# Side-chain swaps in a minibinder against an AlpA family transcriptional regulator

The binder covers a surface of the target, an AlpA family transcriptional regulator, that is built from helices and their adjoining loops. Leucine, isoleucine, alanine and proline side chains lie there alongside exposed backbone groups and a few charged residues.

Target sequence: MAAPAPLAVRDTTAARMLDMPAAEFRRLVDAGALPKPRRIGGHERWRTADIEAILSGDSAIPHEDFEL

Starting binder, 84 residues: SERRRETLEYIALWPFKRFGLKKELKKSKVYDFLKKNKDVLRKLLYKAGKKIVKEAGGKKSLEEIVKEVFEDILKEAAKIKANQ

In the starting design, the binder's first helix runs from target D19 and E24, past target L55, to the target loop spanning G32 to P35. Binder V53 and A56 sit by target R27, and binder L62 rests against target G32 and A33.

All structures and effects on binding are computed, and none has been checked by experiment. Each candidate is made from, and compared with, the best design at that point, called the template.

## L13T

The L13T swap in the first helix is expected to reduce affinity. Leucine only grazes target G57, and threonine has similarly faint contact with target S59 and A60. These contacts explain little, though a β-branched threonine may be less comfortable in a helix.

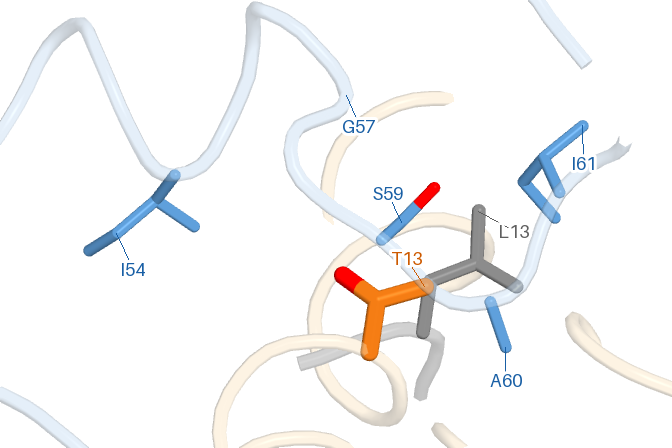
L13T near target G57, S59 and A60, with the old side chain in gray, the new one in orange and target residues in blue. Throughout, dashed lines are the polar contacts of just the one model drawn; the text goes by what most predictions agree on, which may be fewer bonds.

## Y10W+W14M+A56Y

Together, Y10W+W14M+A56Y are expected to reduce affinity sharply. In the template, binder Y10 lies against target L55, S56 and G57, binder W14 covers target A33, L34 and P35, and the backbone of binder A56 hydrogen-bonds to target R27. The candidate cannot be placed reliably on the target, so its contacts are unknown and no single swap can be blamed.

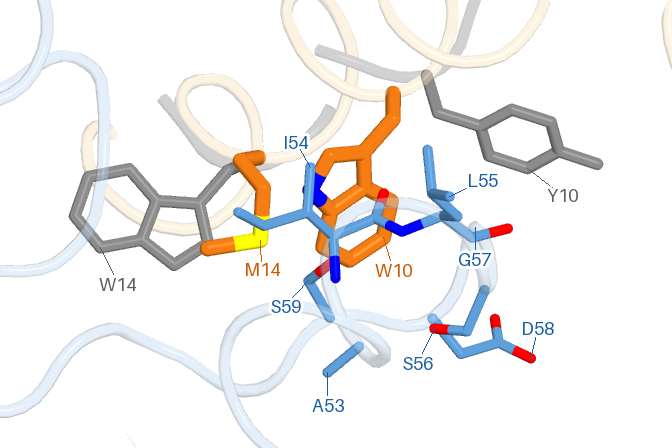
Y10W and W14M laid onto the template's pose, near target I54, L55, S56 and G57.

## L62F

L62F, in the fifth helix, is expected to reduce affinity. The leucine fits against target G32 and A33, whereas the phenylalanine candidate has no dependable bound arrangement. A rigid aromatic ring may be too bulky this close to the target backbone.

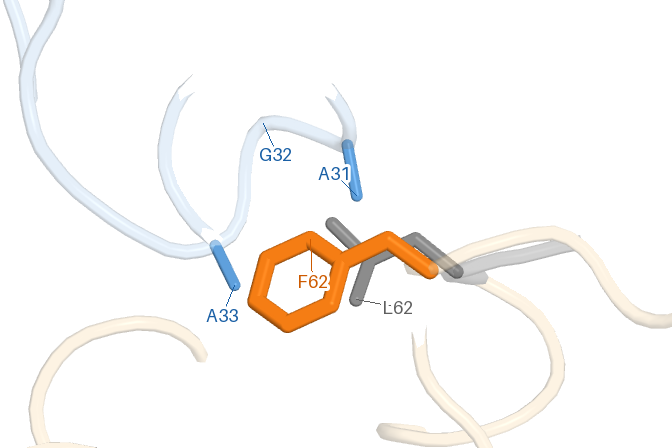
L62F laid onto the template's pose, beside target A31, G32 and A33.

## Y10F

Removing a hydroxyl through Y10F is expected to enhance affinity, and this candidate becomes the template. Tyrosine spans target L55, S56 and G57, while phenylalanine settles against L55. A wholly nonpolar ring plausibly suits that leucine and avoids the cost of partly burying a polar group.

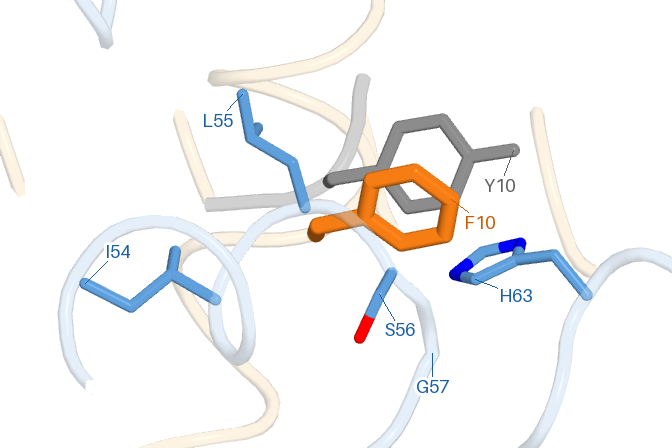
Y10F beside target L55, S56 and G57.

## S1N+R42G+V53S

A large reduction in affinity is expected from S1N+R42G+V53S. Binder S1 originally hydrogen-bonds to target D19, and binder V53 leans on target E24 while its backbone bonds to target R27. Binder R42 has no consistent partner on the target.

The candidate's placement is uncertain. Glycine could loosen the fourth helix, serine offers less nonpolar surface than valine, and asparagine could disturb the D19 bond, but these effects cannot be separated.

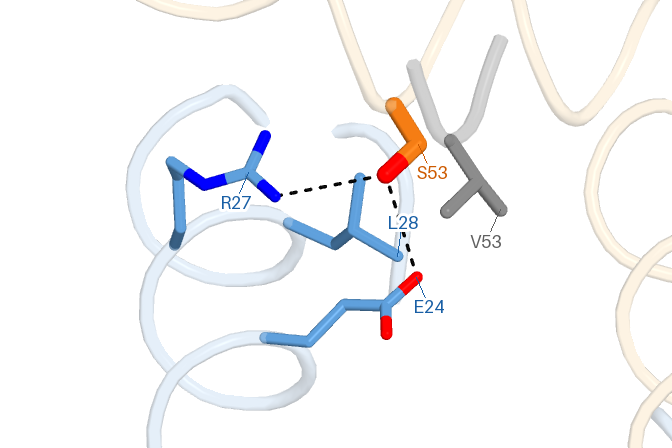
V53S beside target E24, R27 and L28.

## A56E

The loop swap A56E is expected to reduce affinity greatly. Alanine bonds to target R27 through its backbone. Although glutamate could in principle pair with that arginine, the candidate yields no trustworthy complex. The loop may need a small residue, which would also fit the earlier candidate containing A56Y.

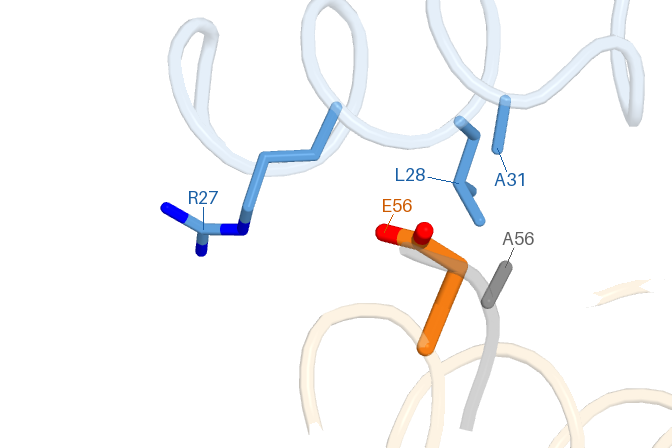
A56E beside target R27, L28 and A31.

## F10H+I11V+L62I

The combination F10H+I11V+L62I is expected to reduce affinity. Histidine keeps the contact with target L55, adds target I54, and hydrogen-bonds to the backbone of target L55 and D65. Binder I11 rests on target L34, but the shorter valine only brushes target M20, L28 and A33. Isoleucine at binder position 62 adds target A31 to G32 and A33.

Elsewhere, binder V53 gains target L28, and binder R4 loses its backbone bond to target D19. The new polar bonds may not repay the looser fit at L34, though no swap is tested alone.

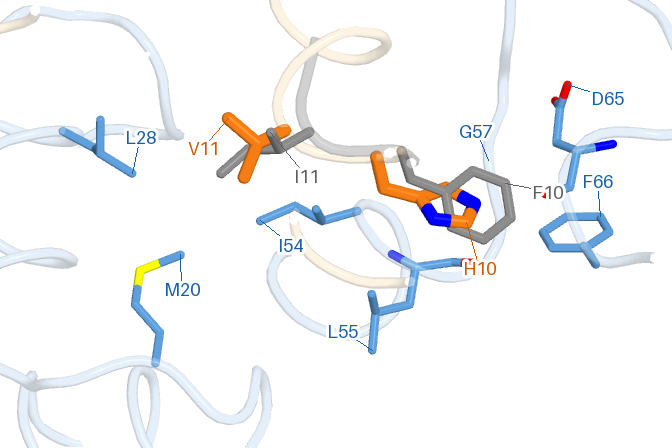
F10H and I11V among target M20, L28, I54, L55 and D65.

## W14F

W14F is expected to enhance affinity, and it joins Y10F in the template. Phenylalanine retains the tryptophan's contacts with target A33, L34 and P35 and also reaches target I54. The smaller ring appears to seat better between that loop and the helix bearing I54.

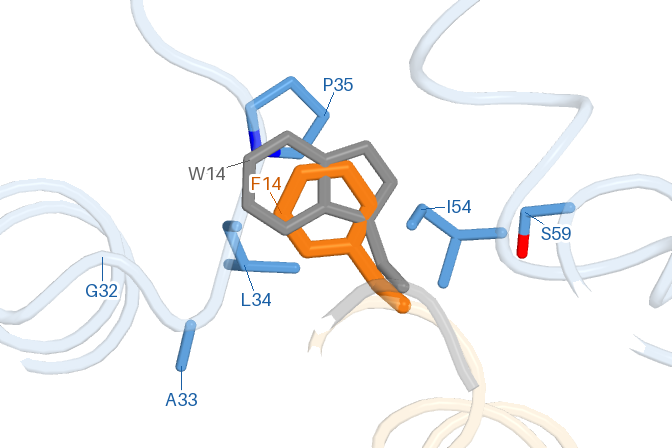
W14F with target A33, L34, P35 and I54.

## E6I+E9Q+K17Q

With E6I+E9Q+K17Q, enhanced affinity is expected, and all three first-helix swaps are carried forward. Binder E6 hardly reaches target L55, whereas isoleucine sits against it, giving the leucine a nonpolar neighbor. Binder positions 9 and 17 have no persistent target contact before or after, as the starting bond from K17 to target S59 is already absent in this template. E6I offers the most visible explanation, but its contribution is not isolated.

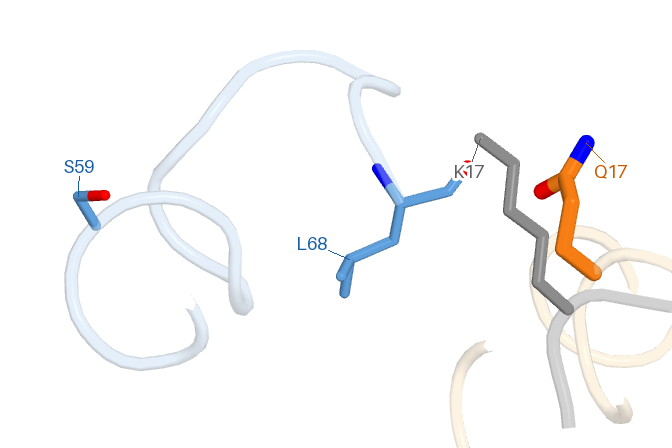
K17Q near target S59 and L68.

## R3K

The conservative swap R3K is expected to leave affinity about unchanged, so the template keeps arginine. Binder R3 hydrogen-bonds to the backbone of target M17 and lies along target D19 and L55. Lysine keeps only D19, while binder F10 picks up target L68. A positive charge near the aspartate may matter more than arginine's other contacts.

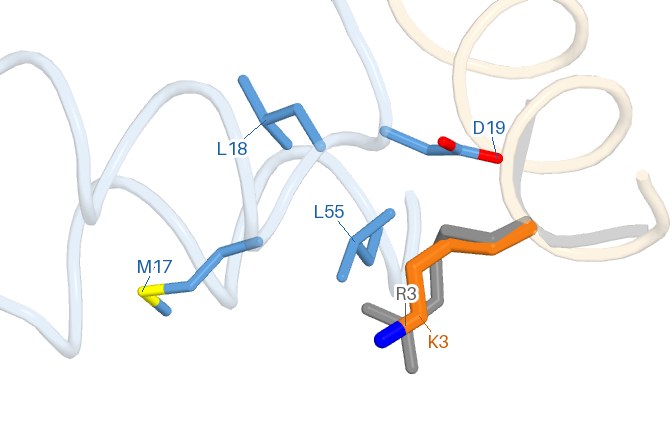
R3K beside target M17, D19 and L55.

## K22W

Introducing K22W into the second helix is expected to reduce affinity. The lysine has no stable target contact in this template. Tryptophan meets target I61, and binder Q17 gains target A60. The added contacts do not account for the loss, and they show that touching more of the target need not help.

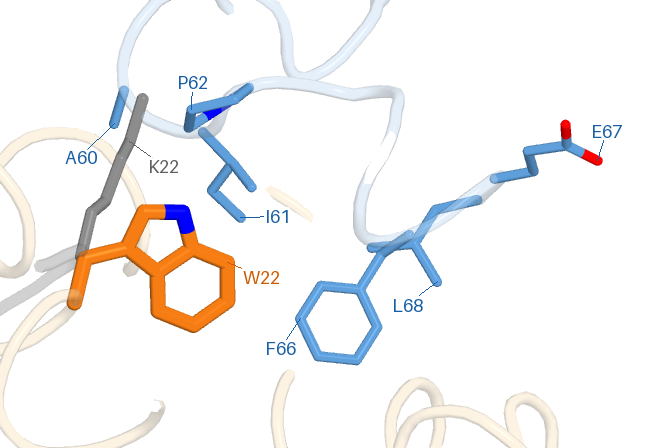
K22W near target A60, I61 and P62.

## S1T

S1T adds one methyl group at the binder's N-terminus and is expected to reduce affinity strongly. Serine's hydrogen bond to target D19 gives way to a glancing contact. Binder I6 also leaves target L55, while binder F10 gains target L55 and L68 and binder L13 gains target F66. Threonine still has a hydroxyl, so its branching may hinder the geometry needed for the bond.

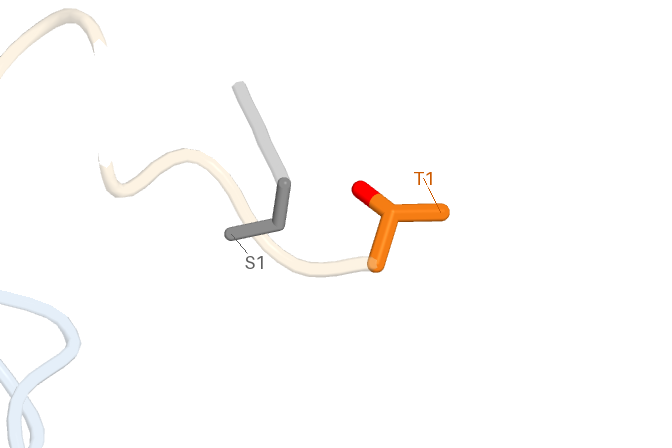
S1T with the old binder laid onto the new pose and no target residue close enough to be drawn.

## F14K

For F14K, the expected reduction in affinity is large. Phenylalanine's contacts with target A33, L34, P35 and I54 disappear, and lysine finds no lasting replacement. The binder shifts, bringing its T7 and F10 onto target I54 as its R3 and R4 lose contacts with target D19. A charged side chain is probably a poor match for this nonpolar patch.

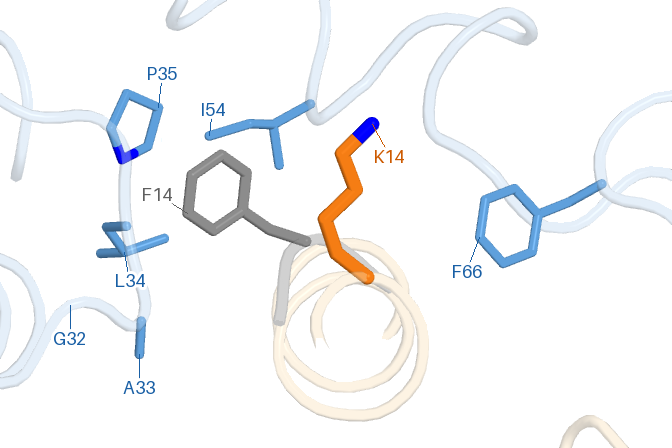
F14K with target A33, L34, P35 and I54.

## F14W

Restoring tryptophan through F14W is expected to reduce affinity substantially. The larger ring still covers target A33, L34 and P35 but misses I54. Binder I6 loses target L55, and binder L41 gains target L68. This mirrors W14F and supports a preference for phenylalanine's shape in two different templates.

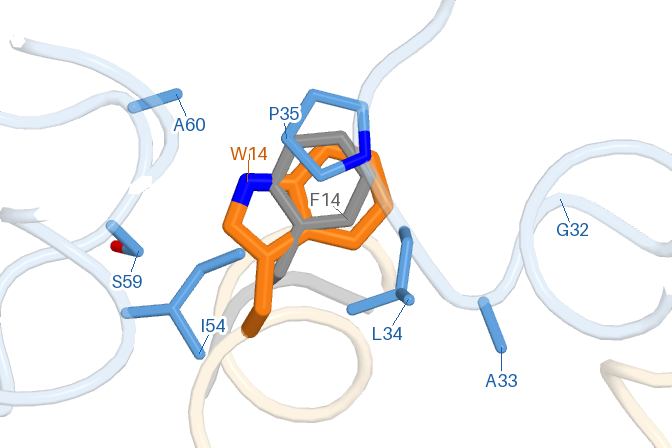
F14W with target A33, L34, P35 and I54.

## F14M+R18H+K22M

The candidate F14M+R18H+K22M is expected to reduce affinity by a wide margin. Methionine at binder position 14 keeps target A33, L34 and P35 but, like tryptophan, lacks I54. Histidine gives up the hydrogen bond from binder R18 to the backbone of target G32. Binder position 22, previously unengaged, now meets target F66, and binder F10 gains target L55. Either lost interaction could contribute, and their shares are unresolved.

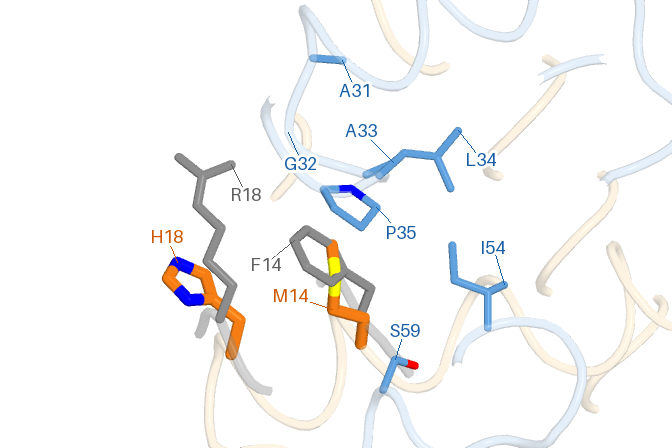
F14M and R18H near target G32, A33, L34, P35 and I54.

## K38E

The charge reversal K38E, in the fourth helix, is expected to reduce affinity. Neither side chain holds a contact with the target, yet binder R4 no longer rests against target D19 and binder I6 parts from target L55. The effect seems indirect, and local contacts do not explain it.

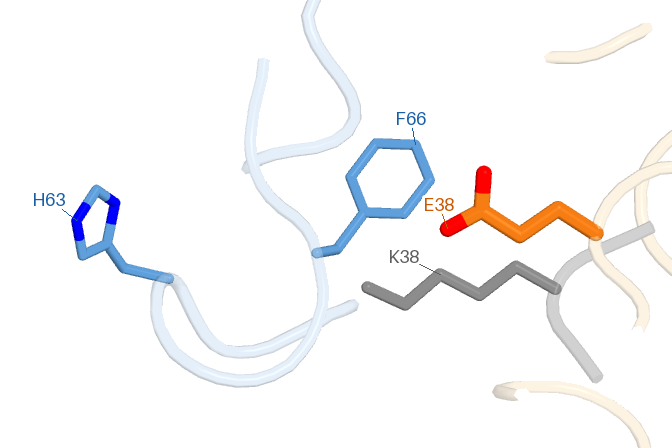
K38E with target H63 and F66.

## L13W

Reduced affinity is expected for L13W. Leucine has no regular target partner in this template, whereas tryptophan reaches target I61 and P62. The binder moves, with its F10 gaining target L34, P35 and I54 and its R3 and R4 losing contacts with target D19. The bulky ring may favor a position that compromises the start of the helix.

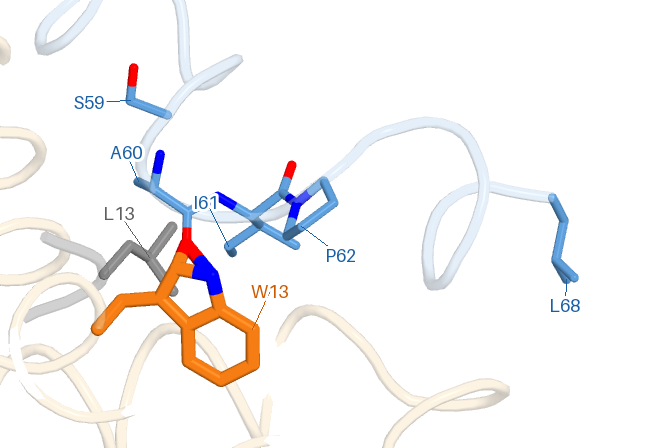
L13W near target A60, I61 and P62.

## R3I

R3I is expected to reduce affinity. Isoleucine preserves contact with target D19 and L55 and adds target L18, but it cannot make arginine's bond to target M17. Binder R4 loses its backbone bond to D19, while binder L13 and K22 gain target F66. Because lysine also lacks the M17 bond and is tolerated, the missing positive charge or the disturbance at R4 is the likelier cause.

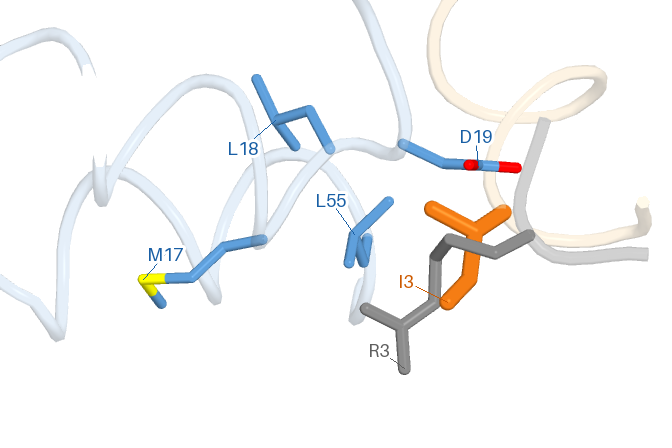
R3I beside target M17, L18, D19 and L55.

## E6I+E9Q+Y10F+W14F+K17Q

The best design overall carries E6I+E9Q+Y10F+W14F+K17Q. Together these swaps are expected to enhance affinity greatly over the starting design, and the interface is modeled with confidence.

Final binder: SERRRITLQFIALFPFQRFGLKKELKKSKVYDFLKKNKDVLRKLLYKAGKKIVKEAGGKKSLEEIVKEVFEDILKEAAKIKANQ

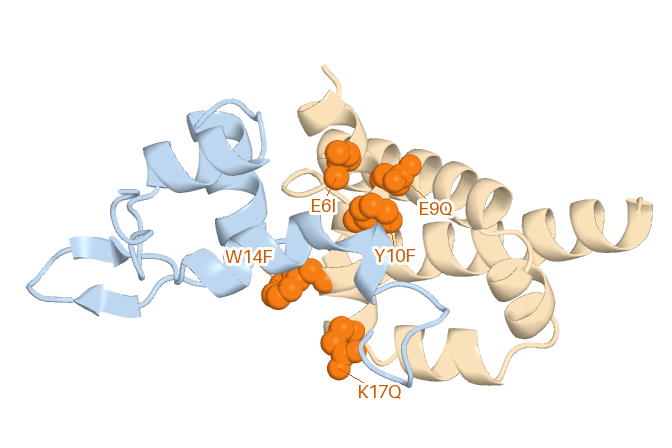
The whole final complex, with the target in pale blue, the binder in pale orange and side chains that differ from the start as orange spheres.

## What the predictions favor

The predictions favor a first helix with a nonpolar face of well-matched size. Phenylalanine is preferred at binder position 14, where it bridges target A33, L34, P35 and I54. It is also preferred at position 10, where it lies against target L55 or, in the final complex, G57. Binder I6 on target L55 and binder I11 on target L34 complete this face, although both positions are varied only in combination with others.

Polar contacts flank the face. At one end, the models favor serine at binder position 1 and a positive residue at position 3, both beside target D19. Binder R4 forms a salt bridge with target E24 and binder T7 bonds to the backbone of target L18, though neither is varied. At the other end, binder R18 bonds to the backbone of target G32. Beyond this helix, the favored binder keeps V53 and a small A56 by target R27, and L62 against target G32 and A33.

The predictions argue against lysine or tryptophan at binder position 14, threonine at 1, larger side chains at 56 and 62, and charge reversal at 38. Leucine at binder position 13 fares better than threonine or tryptophan. Tryptophans that reach toward target I61 bring no predicted benefit, and new contacts elsewhere repeatedly fail to compensate in candidates that loosen their hold on target D19.